Designing a minibinder against a DUF6461 domain protein from Agromyces

The binder covered a surface of strands and loops, edged by a short helical stretch, on a DUF6461 domain-containing protein from Agromyces. Aromatic side chains lay there among many acidic ones. All structures and outcomes here were computed rather than measured, so every effect on binding is a prediction.

The target sequence: MSGPRVNVHALLEAFGPEAGALPDCYAEGSAASDWPLLVDAFRQTGWVVRWNSDGSPVLAETAASRLADGDSIRVHPTSSVQVNFFDWGEVAFDFDLRELTDQSAADAVCDVITLVGTALGRDVRAFGEGDTNNAALCFSVTDQRIGLRPSTAG

The starting binder, 85 residues long: SEKTKEEYRREAQEYLNKGFLILGGVPVPSERYEEFLESLLEELKKAKTLEELKEANQKAKQAYKILKNKYPEVNEWVEDLEKKQ

Folding the sequences together gives this model.
Amino acid sequence: MSGPRVNVHALLEAFGPEAGALPDCYAEGSAASDWPLLVDAFRQTGWVVRWNSDGSPVLAETAASRLADGDSIRVHPTSSVQVNFFDWGEVAFDFDLRELTDQSAADAVCDVITLVGTALGRDVRAFGEGDTNNAALCFSVTDQRIGLRPSTAG
Amino acid sequence: SEKTKEEYRREAQEYLNKGFLILGGVPVPSERYEEFLESLLEELKKAKTLEELKEANQKAKQAYKILKNKYPEVNEWVEDLEKKQ
Repeated sequence: MSGPRVNVHALLEAFGPEAGALPDCYAEGSAASDWPLLVDAFRQTGWVVRWNSDGSPVLAETAASRLADGDSIRVHPTSSVQVNFFDWGEVAFDFDLRELTDQSAADAVCDVITLVGTALGRDVRAFGEGDTNNAALCFSVTDQRIGLRPSTAG
Repeated sequence: SEKTKEEYRREAQEYLNKGFLILGGVPVPSERYEEFLESLLEELKKAKTLEELKEANQKAKQAYKILKNKYPEVNEWVEDLEKKQ
């Protein structure tokens, strides 16, 4: 189910020390109609999933409208890792590089990226904070795999 | 009770100004966020009808809330600046 592991040190190196702490991830081509699919996928994981504004449970049928009002969804795939989801025209989310203190934390972030890609049937690209051109980490829906630096595709 | 076009425009501009101020306080701001806020500003400038202004206002408000949530410490600084007005 999960793809090949991405080594935590290689992941941190790919974003580099000059990047901000909060890489931005996007599910390419996604739209507001995708939120119920994603929330249903979260429900199947057992992850802690809450609205940022009030800590309430996230319901699939109301997620898109509440996100359009500017709320965000906090997802904890583990107790030490928080991934924040918001509607930025696409399904968007970020994670905190400072939380990636071991391989388990890196695996948790990669699991979230993979879940988003598989649930929505879309590529997911993660960019260093401030970088809009070079995704350091990508899930490919065609390959059903997560990996570093797809720009070397050749 | 109903807001006017001018009130929607002013509110939308205030949300966008706050968003830009937050990004100005971030050490490595995303170009994608800056470009998105700039696109919303262009939409606001082109908006002429009440419905267009309501939509521009909602988008500006959403963008500000997202940035406020992502950078809460910077937003506190922005809110402090507004209190000194």

The first round tried L67Y in the binder's third helix, and predicted affinity fell sharply. Leu67 had rested against target Trp88, whereas the variant could not be placed reliably. A tyrosine ring may have been too bulky there.

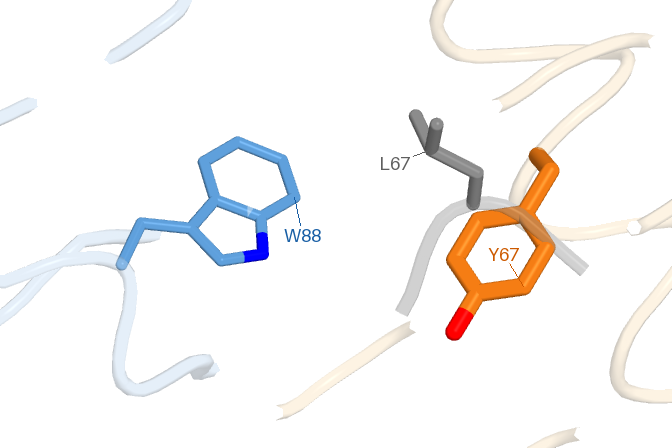
L67Y beside target Trp88, with the old side chain gray, the new one orange and the target blue. Here and below, any dashes link polar atoms that lie close in one sampled model; the discussion ignores those that don't recur across predictions.

S30F+R32L also came out far behind in the prediction, with no dependable binding mode. Loop residue Ser30 had only grazed the target, but Arg32, in the second helix, had lain against target Tyr26 and Thr132 and formed a salt bridge with Glu90. Leucine could not supply that charge.

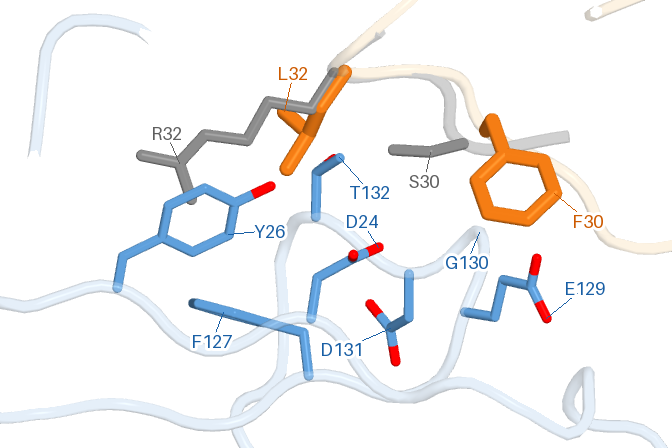
S30F+R32L laid onto the earlier pose, near target Asp24, Tyr26 and Thr132.

Y33R+Q62D+K65E was predicted to be very harmful and left the docking uncertain. Binder Tyr33 had hydrogen-bonded to target Asp24 and touched Trp88, while Gln62 and Lys65, in the third helix, had bonded to the target backbone. The new carboxylates could not donate such bonds and probably suited the acidic surroundings poorly.

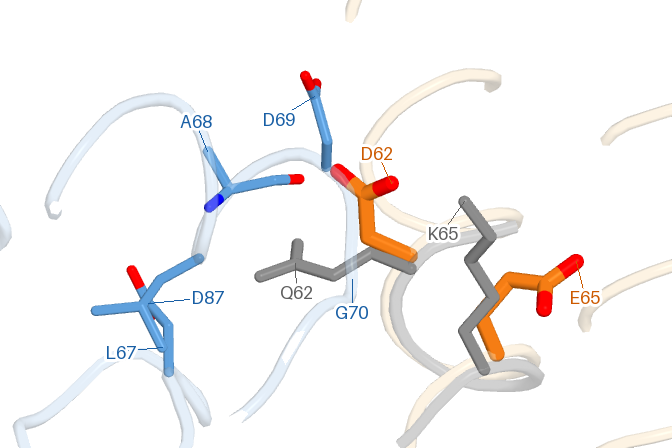
Q62D and K65E near target Leu67, Asp69 and Asp87.

With F36K+I66Y+N69S, predicted affinity dropped steeply and no credible complex emerged. Binder Phe36 had contacted target Trp88, Ile66 had met both Phe86 and Trp88, and Asn69 had hardly reached the surface. Disturbed aromatic packing was a possible cause, but the substitutions could not be separated.

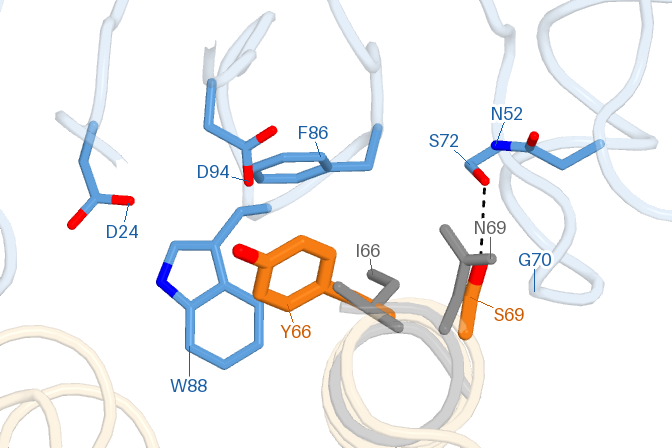
I66Y and N69S near target Asn52, Phe86 and Trp88.

A56V+N69R+E76S was predicted to strengthen binding, and all three substitutions were carried forward. Positions 56 and 76 made no lasting target contact before or after. Where Asn69 had only brushed the target, arginine reached Asn52 and Asn84, hydrogen-bonded to Ser72 and paired with Asp94. Binder Lys70 also gained a bond to the target's Leu22 backbone. The arginine's reach and charge were the likeliest explanation, though it was not tested alone.

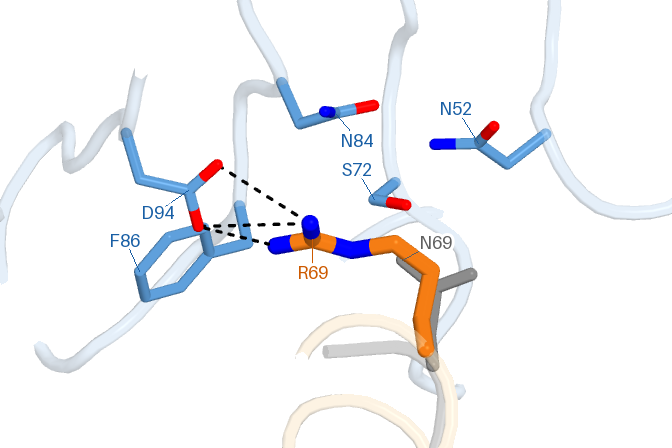
N69R among target Asn52, Ser72, Asn84 and Asp94.

F36K, now by itself, came out ahead in the prediction and joined the current lead. Lysine lay against target Trp88 just as phenylalanine had, so the contacts did not explain the gain. Its aliphatic stem may have covered the ring while its charge complemented the acidic surface. In hindsight, it probably had not caused the earlier triple's setback.

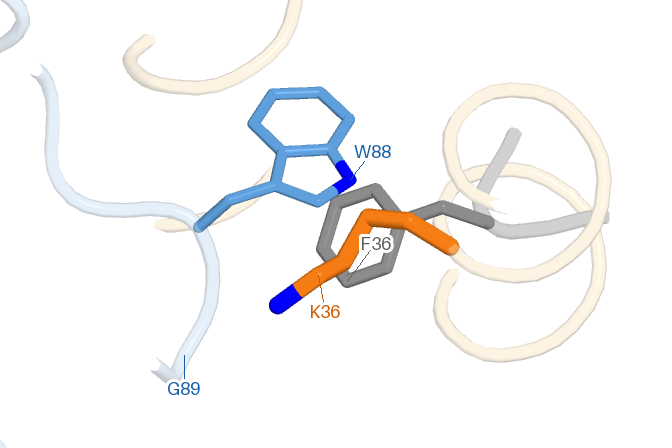
F36K beside target Trp88 and Gly89.

V28M+Y33G+L67D was predicted to weaken binding greatly, and its placement was unreliable. In the current lead, loop residue Val28 touched target Glu129 and shared a backbone hydrogen bond with Gly130, Tyr33 met Asp24, Phe86 and Trp88, and Leu67 skimmed Trp88. Glycine and aspartate presumably stripped nonpolar cover from the aromatic pair.

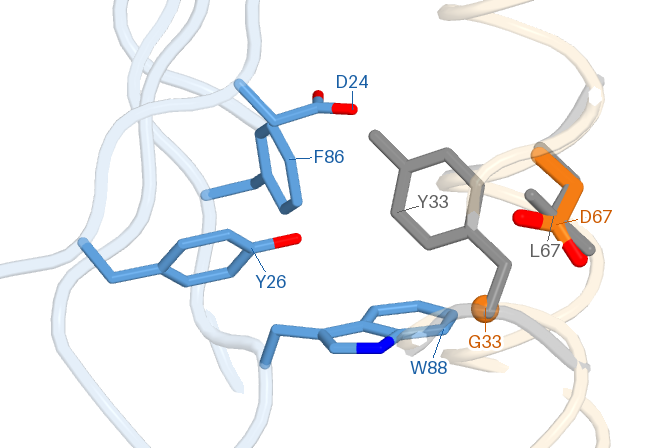
Y33G and L67D laid onto the earlier pose, near target Phe86 and Trp88.

Predicted affinity decreased with S30T+I66Y+R69S. Thr30 remained peripheral, and Tyr66 kept isoleucine's aromatic contacts while adding hydrogen bonds to target Asp24 and Asp94. However, Ser69 lost the arginine's hold on Asn52 and Ser72, and binder Arg32 lost its bonds to Trp88 and Glu90. Those losses apparently outweighed the new bonds.

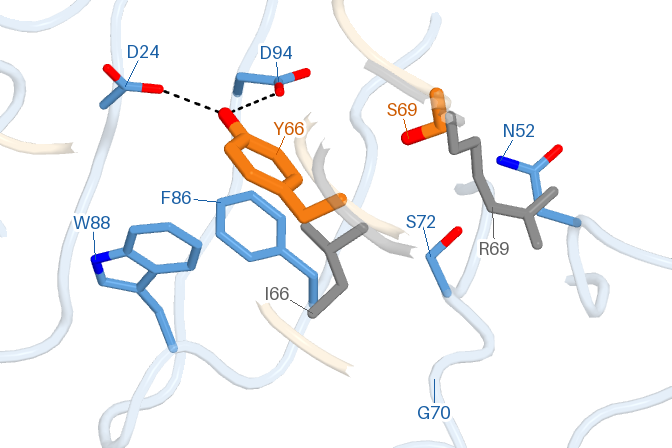
I66Y and R69S near target Asp24, Asn52, Ser72 and Asp94.

V28K+Y33V+A63W landed far behind in the prediction, without a trustworthy pose. Besides altering the loop contact with target Glu129 and shrinking Tyr33, it put a large ring where Ala63, in the third helix, had fitted against target Trp88. Crowding was a reasonable suspicion.

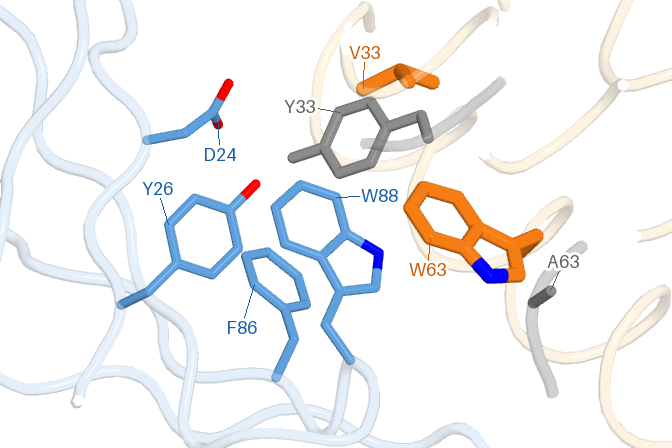
Y33V and A63W near target Phe86 and Trp88.

Q58N+Q62L+Y71L was predicted to be harmful. Asn58 still touched target Asp69 but lacked glutamine's hydrogen bonds to it and Ala68. Leu62 met Gly70 and Phe86 but gave up the bond to the Asp87 backbone, and Leu71 lost tyrosine's bond to Glu129. The binder shifted and its Arg32 parted from Glu90, suggesting that these polar links had helped set its orientation.

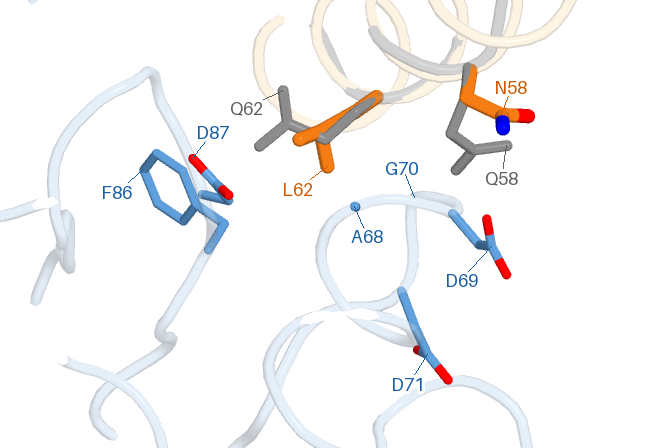
Q58N and Q62L near target Ala68, Asp69 and Asp87, with the old binder laid onto the new pose.

For E31D+Q62S+R69L, predicted affinity fell. The shorter Asp31 lost glutamate's hydrogen bond to target Thr132. Ser62 bonded to the backbone of Ala68 and Gly70 instead of Asp87, and Leu69 kept the Asn52 contact but could not bond to Ser72. Long polar side chains seemed better suited to these sites.

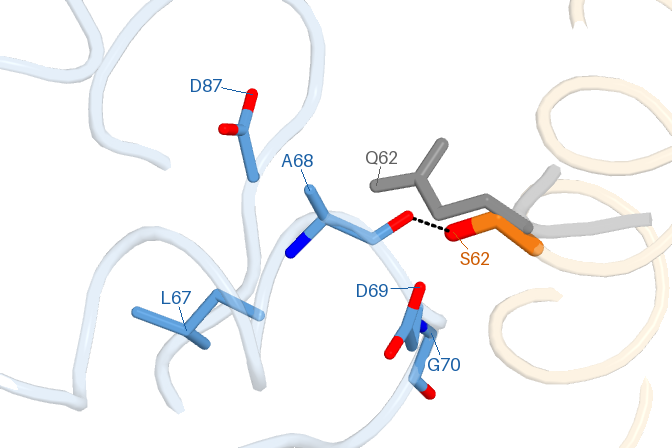
Q62S near target Ala68, Gly70 and Asp87.

V28A+A63D was predicted to weaken binding severely, although the variant stayed docked. Ala28 still touched target Glu129 and Gly130 but lost the backbone hydrogen bond, and binder Tyr71 lost its bond to Glu129. Asp63 sat against Trp88 as alanine had, and shielding a carboxylate from water there was probably costly.

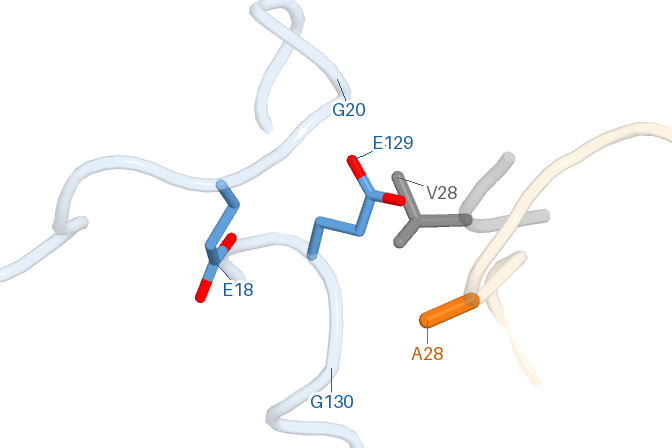
V28A near target Glu129 and Gly130.

V26M+I66L+R69S brought a large decrease in predicted affinity and no convincing pose. Binder Val26 had scarcely touched target Glu129. Serine again removed the arginine's contacts, and leucine's different branching may have fitted Phe86 and Trp88 less well than isoleucine.

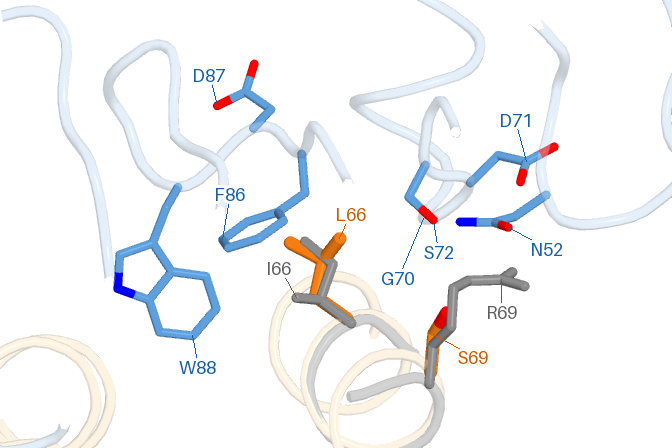
I66L and R69S near target Ser72, Phe86 and Trp88.

V28K+Q62H+Y71K came out well behind in the prediction, by a wide margin. Lys71 replaced tyrosine's hydrogen bond to target Glu129 with a salt bridge, but Lys28 lost valine's contacts and His62 retained only Gly70. Binder Gln58 and Arg69 also lost contacts. Adding positive charge was evidently not sufficient.

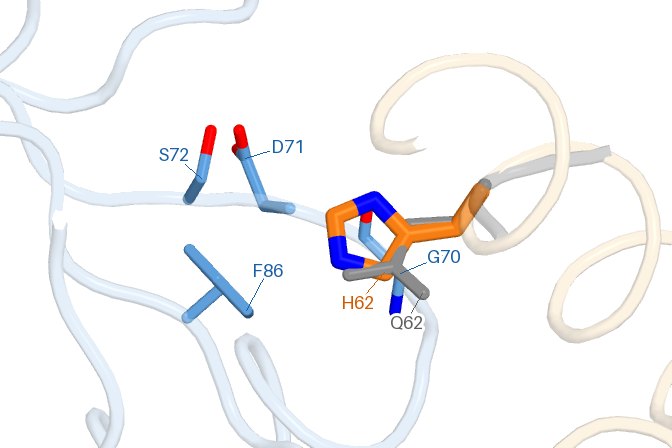
Q62H near target Gly70 and Phe86, with the old binder laid onto the new pose.

S30P+Y33Q was predicted to be strongly harmful, leaving the binding mode unresolved. Ser30 had made only glancing contacts, but proline might have distorted its loop. Glutamine was probably a poor substitute for the nonpolar surface Tyr33 had offered target Phe86 and Trp88.

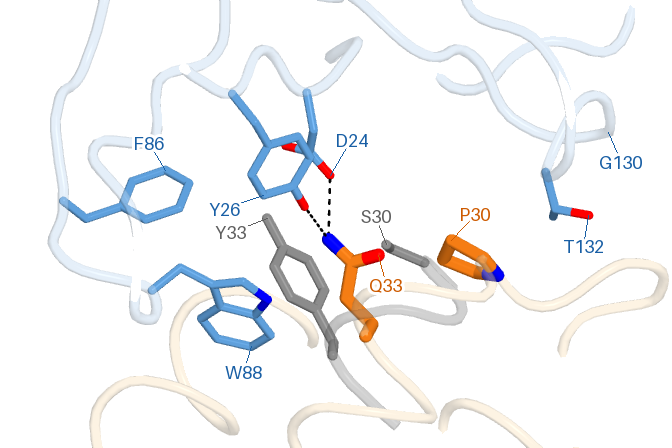
S30P+Y33Q near target Asp24, Phe86 and Trp88.

With Y33I+L50K, predicted affinity rose, and the variant became the current lead. Position 50 stayed clear of the target. Ile33 kept the Phe86 and Trp88 contacts while giving up tyrosine's hydrogen bond to Asp24, which binder Ser30 now bonded instead. Binder Ile66 and Arg69 gained contacts with target Gly70, though Tyr71 lost its bond to Glu129. Isoleucine may have seated the helices better, but a contribution from Lys50 could not be excluded.

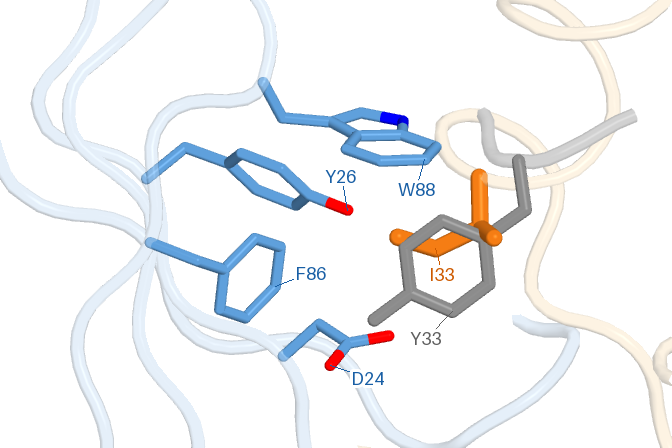
Y33I beside target Asp24, Phe86 and Trp88.

R32K was predicted to weaken binding. Lysine preserved the contact with target Tyr26, the backbone bond to Trp88 and the salt bridge with Glu90, but lost Phe127 and Glu28. Arginine's broad guanidinium group apparently engaged more partners than a single amine could.

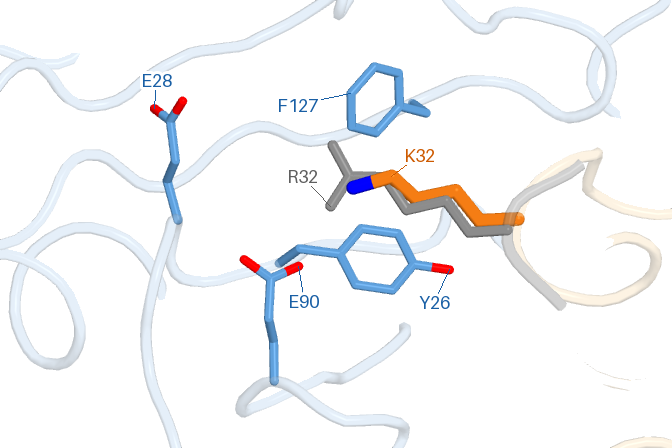
R32K among target Tyr26, Glu28, Glu90 and Phe127.

Predicted affinity fell heavily with I33W+A63M. Both new side chains still touched target Trp88, and Trp33 added contact with Asp24 and a hydrogen bond to Tyr26. Yet binder Ser30, Arg32 and Ile66 each lost an interaction, which suggested that the extra bulk had displaced its neighbors.

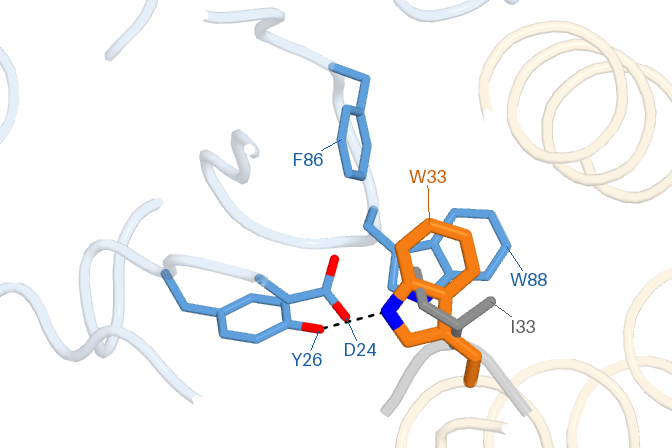
I33W near target Asp24, Tyr26, Phe86 and Trp88.

The best design overall carried Y33I+F36K+L50K+A56V+N69R+E76S. It came out far ahead of the start in the prediction, with a confidently modelled interface.

Its sequence: SEKTKEEYRREAQEYLNKGFLILGGVPVPSERIEEKLESLLEELKKAKTKEELKEVNQKAKQAYKILKRKYPEVNSWVEDLEKKQ

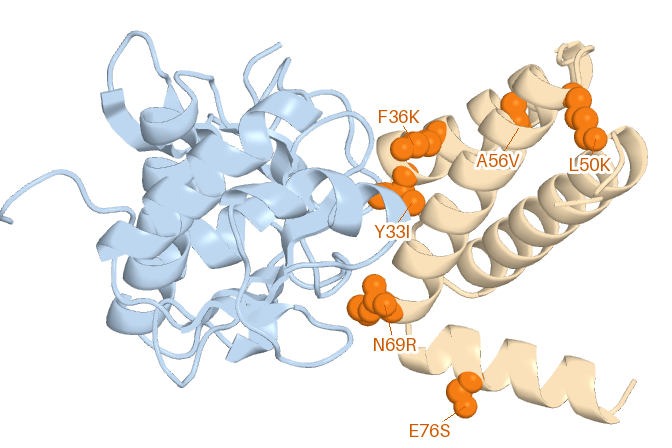
The whole complex, with the target pale blue, the binder pale orange and side chains that differ from the start as orange spheres.

For this target, the predictions favor compact nonpolar packing around Phe86 and Trp88, supplied by binder Ile33, Ala63, Ile66 and Leu67, with Lys36 alongside. Around that core they favor long basic side chains: Arg32 for target Glu28 and Glu90, Arg69 for the region of Asn52 and Asp71, and Lys70 for Asp24 and Asp94. Binder Gln58, Gln62 and Lys65 provide hydrogen bonds to the target backbone, while Val28 and Ser30 hold the loop against Glu129 and Asp24.

The predictions disfavor enlarging position 63 or 67, placing acids against Trp88, and replacing Gln62 or either interface arginine, although most of that evidence came from combined substitutions. New hydrogen bonds or salt bridges did not rescue variants that gave up established contacts nearby.